A nanobody against a PIG-L family deacetylase

Our starting design was a nanobody that sat with all three CDR loops against its target, a PIG-L family deacetylase from Bacillota. Every structure and binding outcome here was computed, not measured.

The target: MLPIPDLMEARNVLVVAPHPDDAEIAAGGTIALLAEKGAKITYAMVTDGSRGGLQPGISEAQMASIRRAEQEQAGKVLGVADIVWLGFQDTEVPQAEIVREPLISLIREIQPDFVITLDPWLPYEAHPDHRRTSMAAVEACLFAGLPMIQPEDLEHGLAPWQVTGIALALSAKPNTFIGIDSSWDKKVQALRCHKSQFPDPVWNMFYPMILAKSEEYGRRANAKTGEAFKVLTTTHLHVMPDTWQA

The starting binder: QVKLEESGGGLVQAGGSLRLSCAASERVFRIYNMAWFRQAPGAEREFVAVILPNAGSTYYADSVKGRFTISRDNAKVTVYLQMNNLKREDTAVYFCAVVPYFSSNGGPIRAAYWGQGTQVTVSS

Here is the predicted structure of the unmutated complex.
């Protein structure tokens, strides 16, 4: 079976997330660890979460402004170097072939050795923004190394780029478990930056759930708390019948 | 095919106003961030303003905040730049652009497609 690369050796990481808070939920502990080890972390936020408000009287534009600021603060807590916004509409992310266009160019610009995103094959994931974003990110990794795909990028100095690995968070079949005991407090602090999404009543229901899942993953990482990923290469993602077992 | 057509440039006295227009294809208009850049003689092209496709969120360069307004008309498939209180330093060729992504913390803002540009000249 093809070897998987080591996520914790990554030095230049692009995290592709559908909405503000998704990266912190899925991988905040691991992101903080990578940043502590000197990795450059860039977020690609596909939407600004403008439709995530429950308060009457707040416009989509106002909610987008709030959530952009919350995401920036959460990124600072985790040591994220830059947040890049793609500008797609919350709840209306288009099909993957559209979203991957800017992602291919962004991969070629940033030249990440790892991309982190959500697992596009997670069963029962109903939110189309999650499925479409994560599928676009995986397709962009597959295609960014191909010189005949988006050849106009070269006019802007963006040459083909092959990532070393892709880490799929919230996977039903993870192959990589990262202990996050030393970064757990940063993950929680970053999550709490999303005040519009985690007011106290919501937080009180949410926190026990993420702690319990983190303890489950932690046991697989010989730690109290953990995060889990399916880590693959682009070779795993093309005509390889055994990748589901990797 | 992406085609961007700017119009509305011209000569205007300092303190005056102009409105620039940019027509785009329907797909581009609905999906991508639309932006204005400008290039003064002998200078590099610089970001002016960006508008997101659906919610209409906007972001402006510091040099134009409070004076310029980017807007969109979905029915006409057109992005506008309303420029008020024009100054001599606003003299430039203004370009409409598609911006697939942008950094909110002052990092690079990158255009994928450009219009041909429209000249704005501010006289004293």

Numbering is sequential along each chain, with no antibody scheme. In CDR3, Phe102 paired its backbone with Trp85 on a target strand, while Tyr101 lay against the target's Val84, Leu86 and Leu106 and hydrogen-bonded to its Glu109. CDR2 covered the target's Gly87 loop, and CDR1 reached its Ile98 and Glu101.

Trial 1 tested Y101I/S104G in CDR3, and the variant was predicted to bind far less strongly than the starting design. The replacements removed Tyr101's ring and hydroxyl, along with the Ser104 hydroxyl that had bonded to target Glu72 and Trp85. No reliable pose emerged, and either loss could have been responsible.

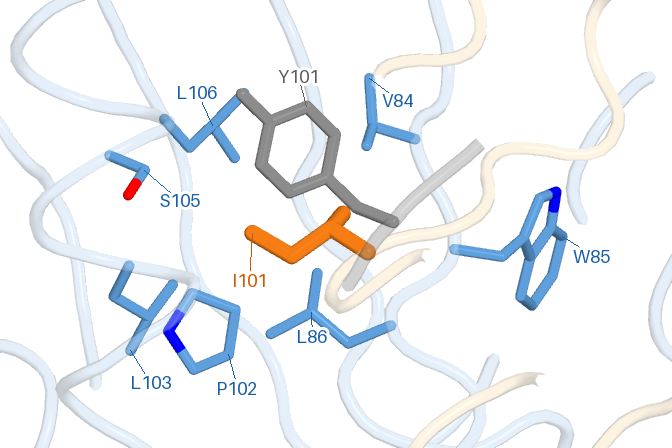
Y101I overlaid on the earlier pose near target Val84, Leu86 and Leu106, with the old side chain gray, the new orange and the target blue. Here and below, any dashes link polar atoms that lie close in one sampled model; the discussion ignores those that don't recur across predictions.

In trial 2, Y113F was predicted to leave the binder about level with the running best. Tyr113 in CDR3 had only grazed target Glu152, and phenylalanine made no lasting contact, so the hydroxyl probably contributed little. Tyrosine stayed.

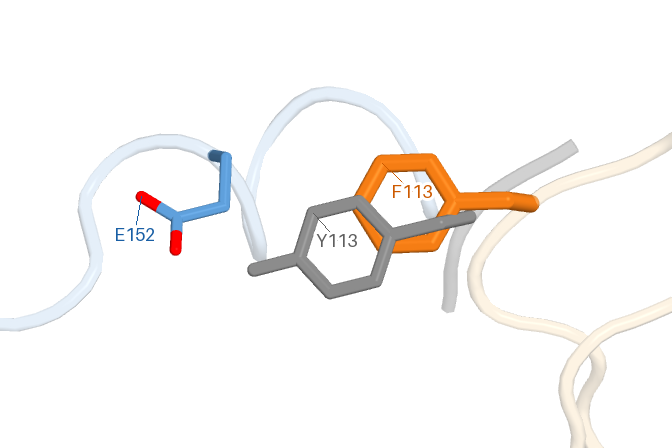
Y113F beside target Glu152.

Trial 3 put N33E/S103I on the binder, and predicted binding fell steeply. Asn33 in CDR1 had hydrogen-bonded to the target's Leu86 backbone, and Ser103 in CDR3 to its Asp82. Neither new side chain normally donates a hydrogen bond, which may have mattered, but there was no trustworthy pose to inspect.

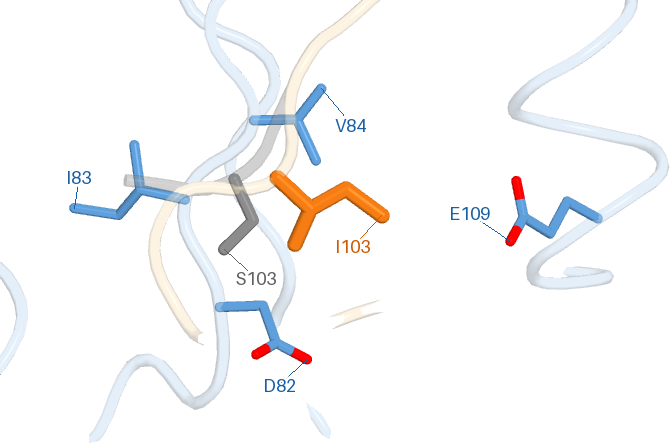
S103I near target Asp82, Ile83 and Val84.

The P53R change in trial 4 helped predicted binding. Proline in CDR2 had rested on target Gly87; arginine also reached Phe88 and hydrogen-bonded to the Leu86 backbone. A long donor apparently suited this loop enough to outweigh contacts lost by the binder's Ile31 and Tyr32. This became the running best.

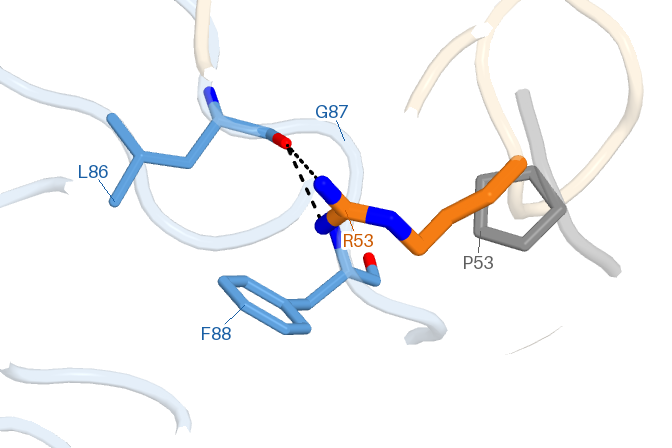
P53R with target Leu86, Gly87 and Phe88.

In trial 5, F102Y/A112K in CDR3 left the modelled hold tighter. Tyr102 kept the backbone pairing with target Trp85. Where alanine had just brushed target His156, Lys112 formed salt bridges with Glu152 and Asp153, a hydrogen bond to Ser105 and a backbone bond to His156. The binder's Arg27 also gained a salt bridge to target Glu101. Charge pairing seems a likely explanation, though neither replacement was tested alone. Both were carried forward.

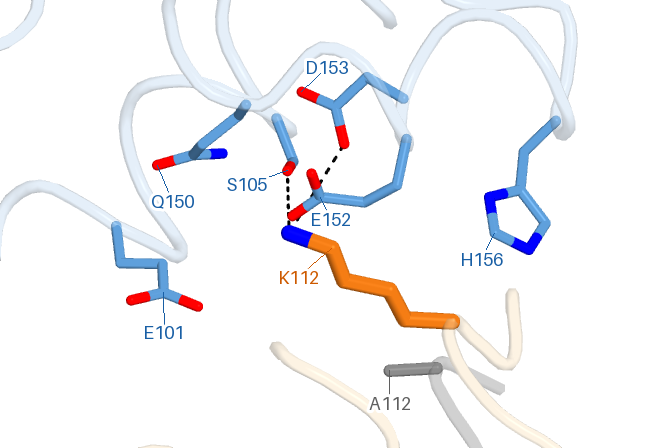
A112K among target Ser105, Glu152, Asp153 and His156.

For N54V/K112R, trial 6, the interface was predicted to bind worse. Val54 in CDR2 lost asparagine's hydrogen bonds to target Asp48 and Gly87. Arg112 stayed positive but retained only target Asp153 among lysine's partners. Either loss might explain the decline.

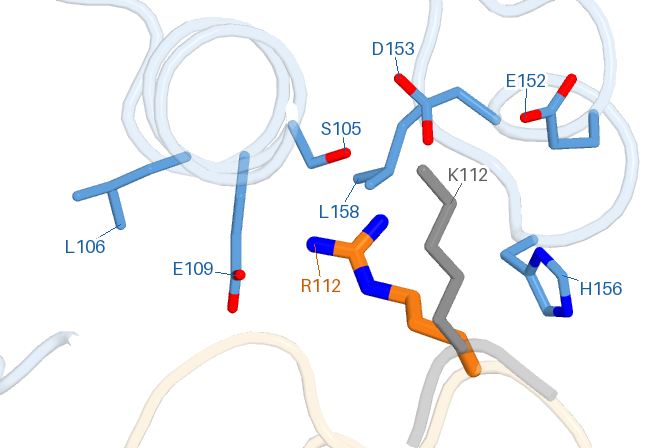
K112R near target Glu152, Asp153 and His156.

Trial 7 tested S103V, and the variant was expected to bind less strongly than the running best. Valine traded serine's hydrogen bond to target Asp82 for packing against Val84, and CDR1 lost contacts with target Glu101. Together with trial 3, this suggested that a branched hydrophobic side chain fitted poorly here.

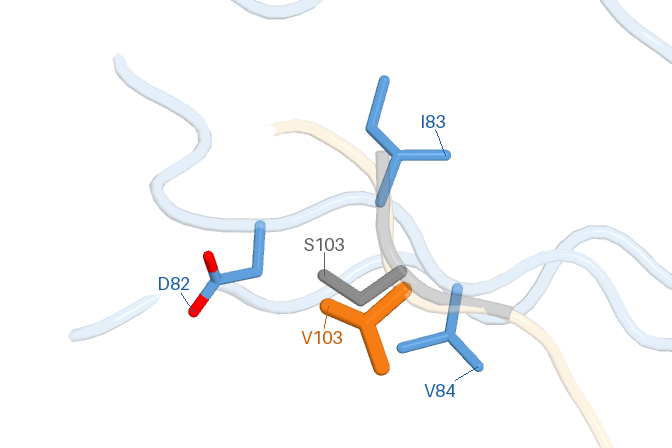
S103V beside target Asp82, Ile83 and Val84.

Against the running best, A55G/R110K in trial 8 was predicted to leave binding essentially unchanged. Gly55 lost a backbone bond to target Gln89. Lys110 gave up arginine's contacts with target His156 and Leu158 but preserved the Glu109 salt bridge, perhaps the part that mattered. Neither replacement was kept.

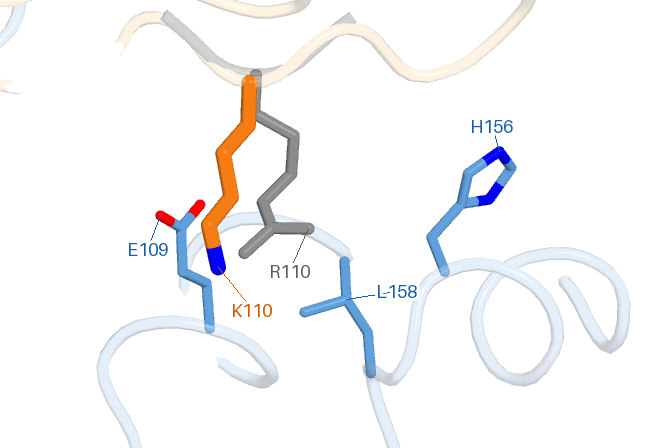
R110K with target Glu109, His156 and Leu158.

Trial 9 put R53Y on the binder, and computed binding went down. Tyrosine lay along target Gly87, Phe88 and Gln89 but lacked arginine's bond to the Leu86 backbone, and binder Ile31 lost touch with target Glu101. As with proline, a ring's packing seemed to offer less than a flexible, charged donor.

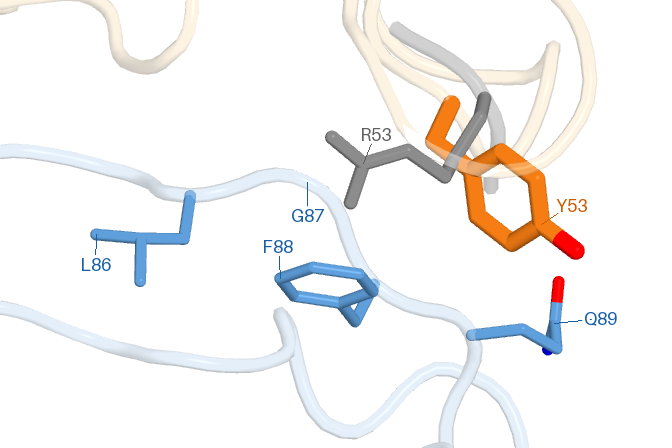
R53Y along target Leu86 to Gln89.

The A55H/N105R change in trial 10 was roughly neutral for predicted binding. His55 added a hydrogen bond to target Asp48 and packing against Ser50, Glu60 and Ala64. In CDR3, Arg105 still bonded to the target's Ala81 backbone but lost the bond to its Asp82. Gain and loss may have cancelled, and the pair was set aside.

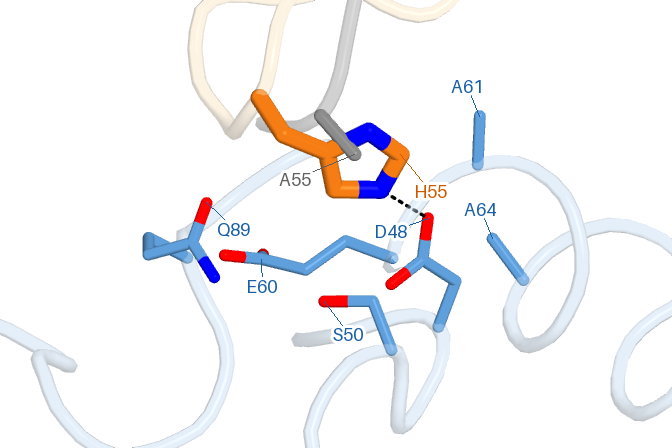
A55H among target Asp48, Ser50, Glu60 and Ala64.

In trial 11, A111T/K112N left the predicted hold looser. Thr111 gained a backbone bond to target His156, but the shorter, neutral Asn112 merely skimmed that residue and lost both salt bridges. As in trial 6, the result fitted a preference for lysine beside this acidic patch, although both trials changed a second position.

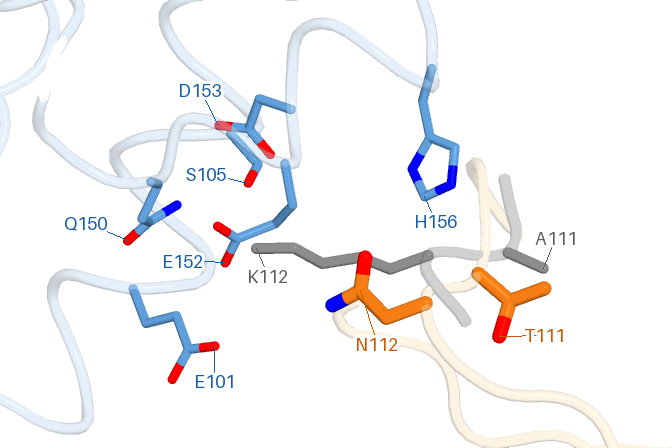
A111T/K112N near target Glu152, Asp153 and His156.

With N105S, trial 12, the modelled interface bound much as before. Serine kept the hydrogen bond to target Asp82 and dropped the one to the Ala81 backbone, which therefore looked dispensable. The running best stood.

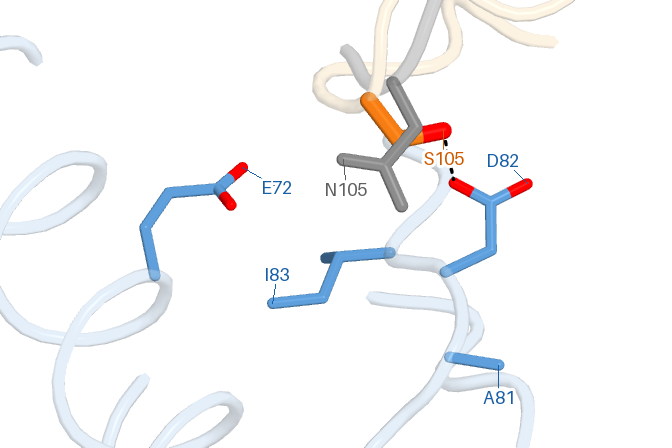
N105S beside target Ala81, Asp82 and Ile83.

Trial 13 tested I31R/Y101F, predicted to bind about as strongly as the running best. Arg31 in CDR1 turned packing against target Glu101 into a salt bridge, while binder Arg27 lost its own. Phe101 gave up the bond to target Glu109 but still covered Val84, Leu86 and Leu106, suggesting that the ring mattered more than the hydroxyl. Neither was adopted.

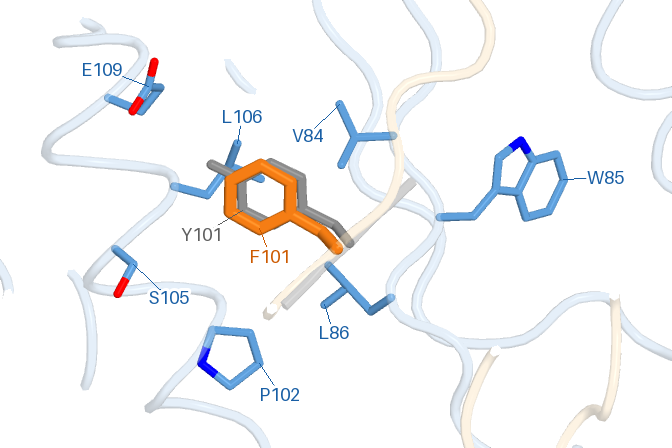
Y101F with target Val84, Leu86, Leu106 and Glu109.

In trial 14, N54S/G56V in CDR2 was predicted to make a better binder. Ser54 lost the bond to target Asp48 but, unlike valine earlier, preserved the backbone pairing with Gly87. Val56 settled against Glu60 and Ala61 on a target helix, where glycine had made no stable contact. That added surface plausibly helped, though the pair was only tested together. Both were kept.

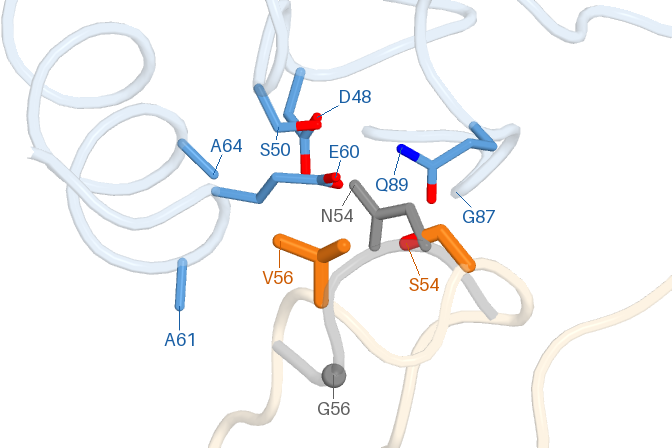
N54S/G56V near target Asp48, Glu60, Ala61 and Gly87.

Trial 15 put N105T/A111V into CDR3, and predicted binding went up. Thr105 moved its hydrogen bond from the target's Ala81 backbone to that of Ile83, which it also packed against. Val111, like alanine, hardly met target His156, though neighbouring Arg110 regained a backbone bond there. A closer fit to the strand may have contributed, but the two effects were not separated. Both were retained.

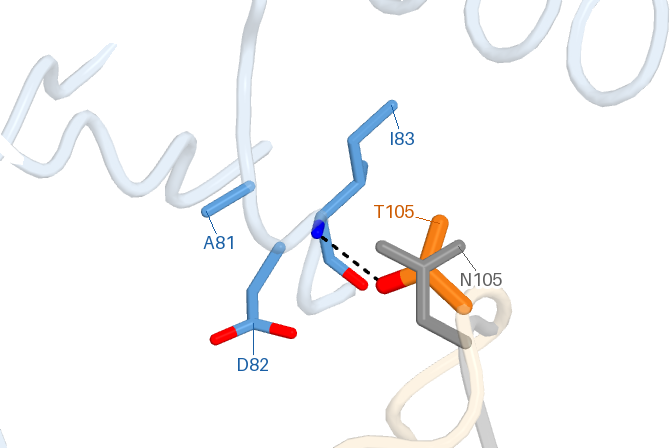
N105T beside target Ala81, Asp82 and Ile83.

That made P53R/N54S/G56V/F102Y/N105T/A111V/A112K the best design overall, with a confidently modelled interface and far better predicted binding than the start.

Its sequence: QVKLEESGGGLVQAGGSLRLSCAASERVFRIYNMAWFRQAPGAEREFVAVILRSAVSTYYADSVKGRFTISRDNAKVTVYLQMNNLKREDTAVYFCAVVPYYSSTGGPIRVKYWGQGTQVTVSS

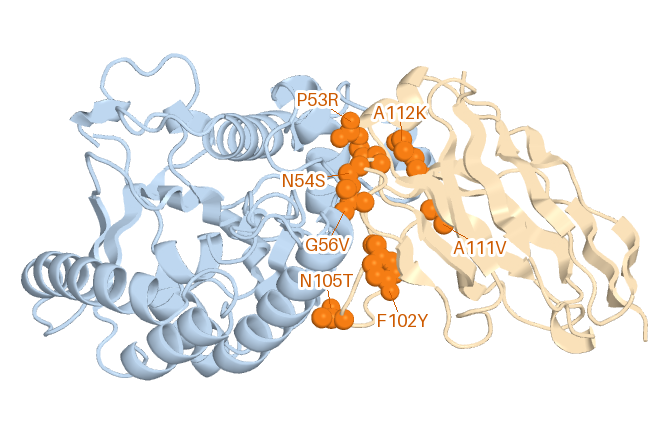
The final complex, with the target pale blue, the binder pale orange and side chains that differ from the start as orange spheres.

So what did this target want? Along its strand, the predictions favored an aromatic ring at binder position 101, backbone pairing at 102, and small hydroxyl-bearing residues from 103 to 105. Opposite its acidic residues, they favored lysine at 112 and accepted arginine or lysine at 110. In CDR2, they favored arginine at 53, and serine at 54 together with valine at 56.

They argued against tyrosine or proline at 53, valine at 103, and the pairs that removed Lys112. Above all, they favored avoiding Y101I/S104G and N33E/S103I, which stripped away side chains that met the target's strand and the loop beyond it.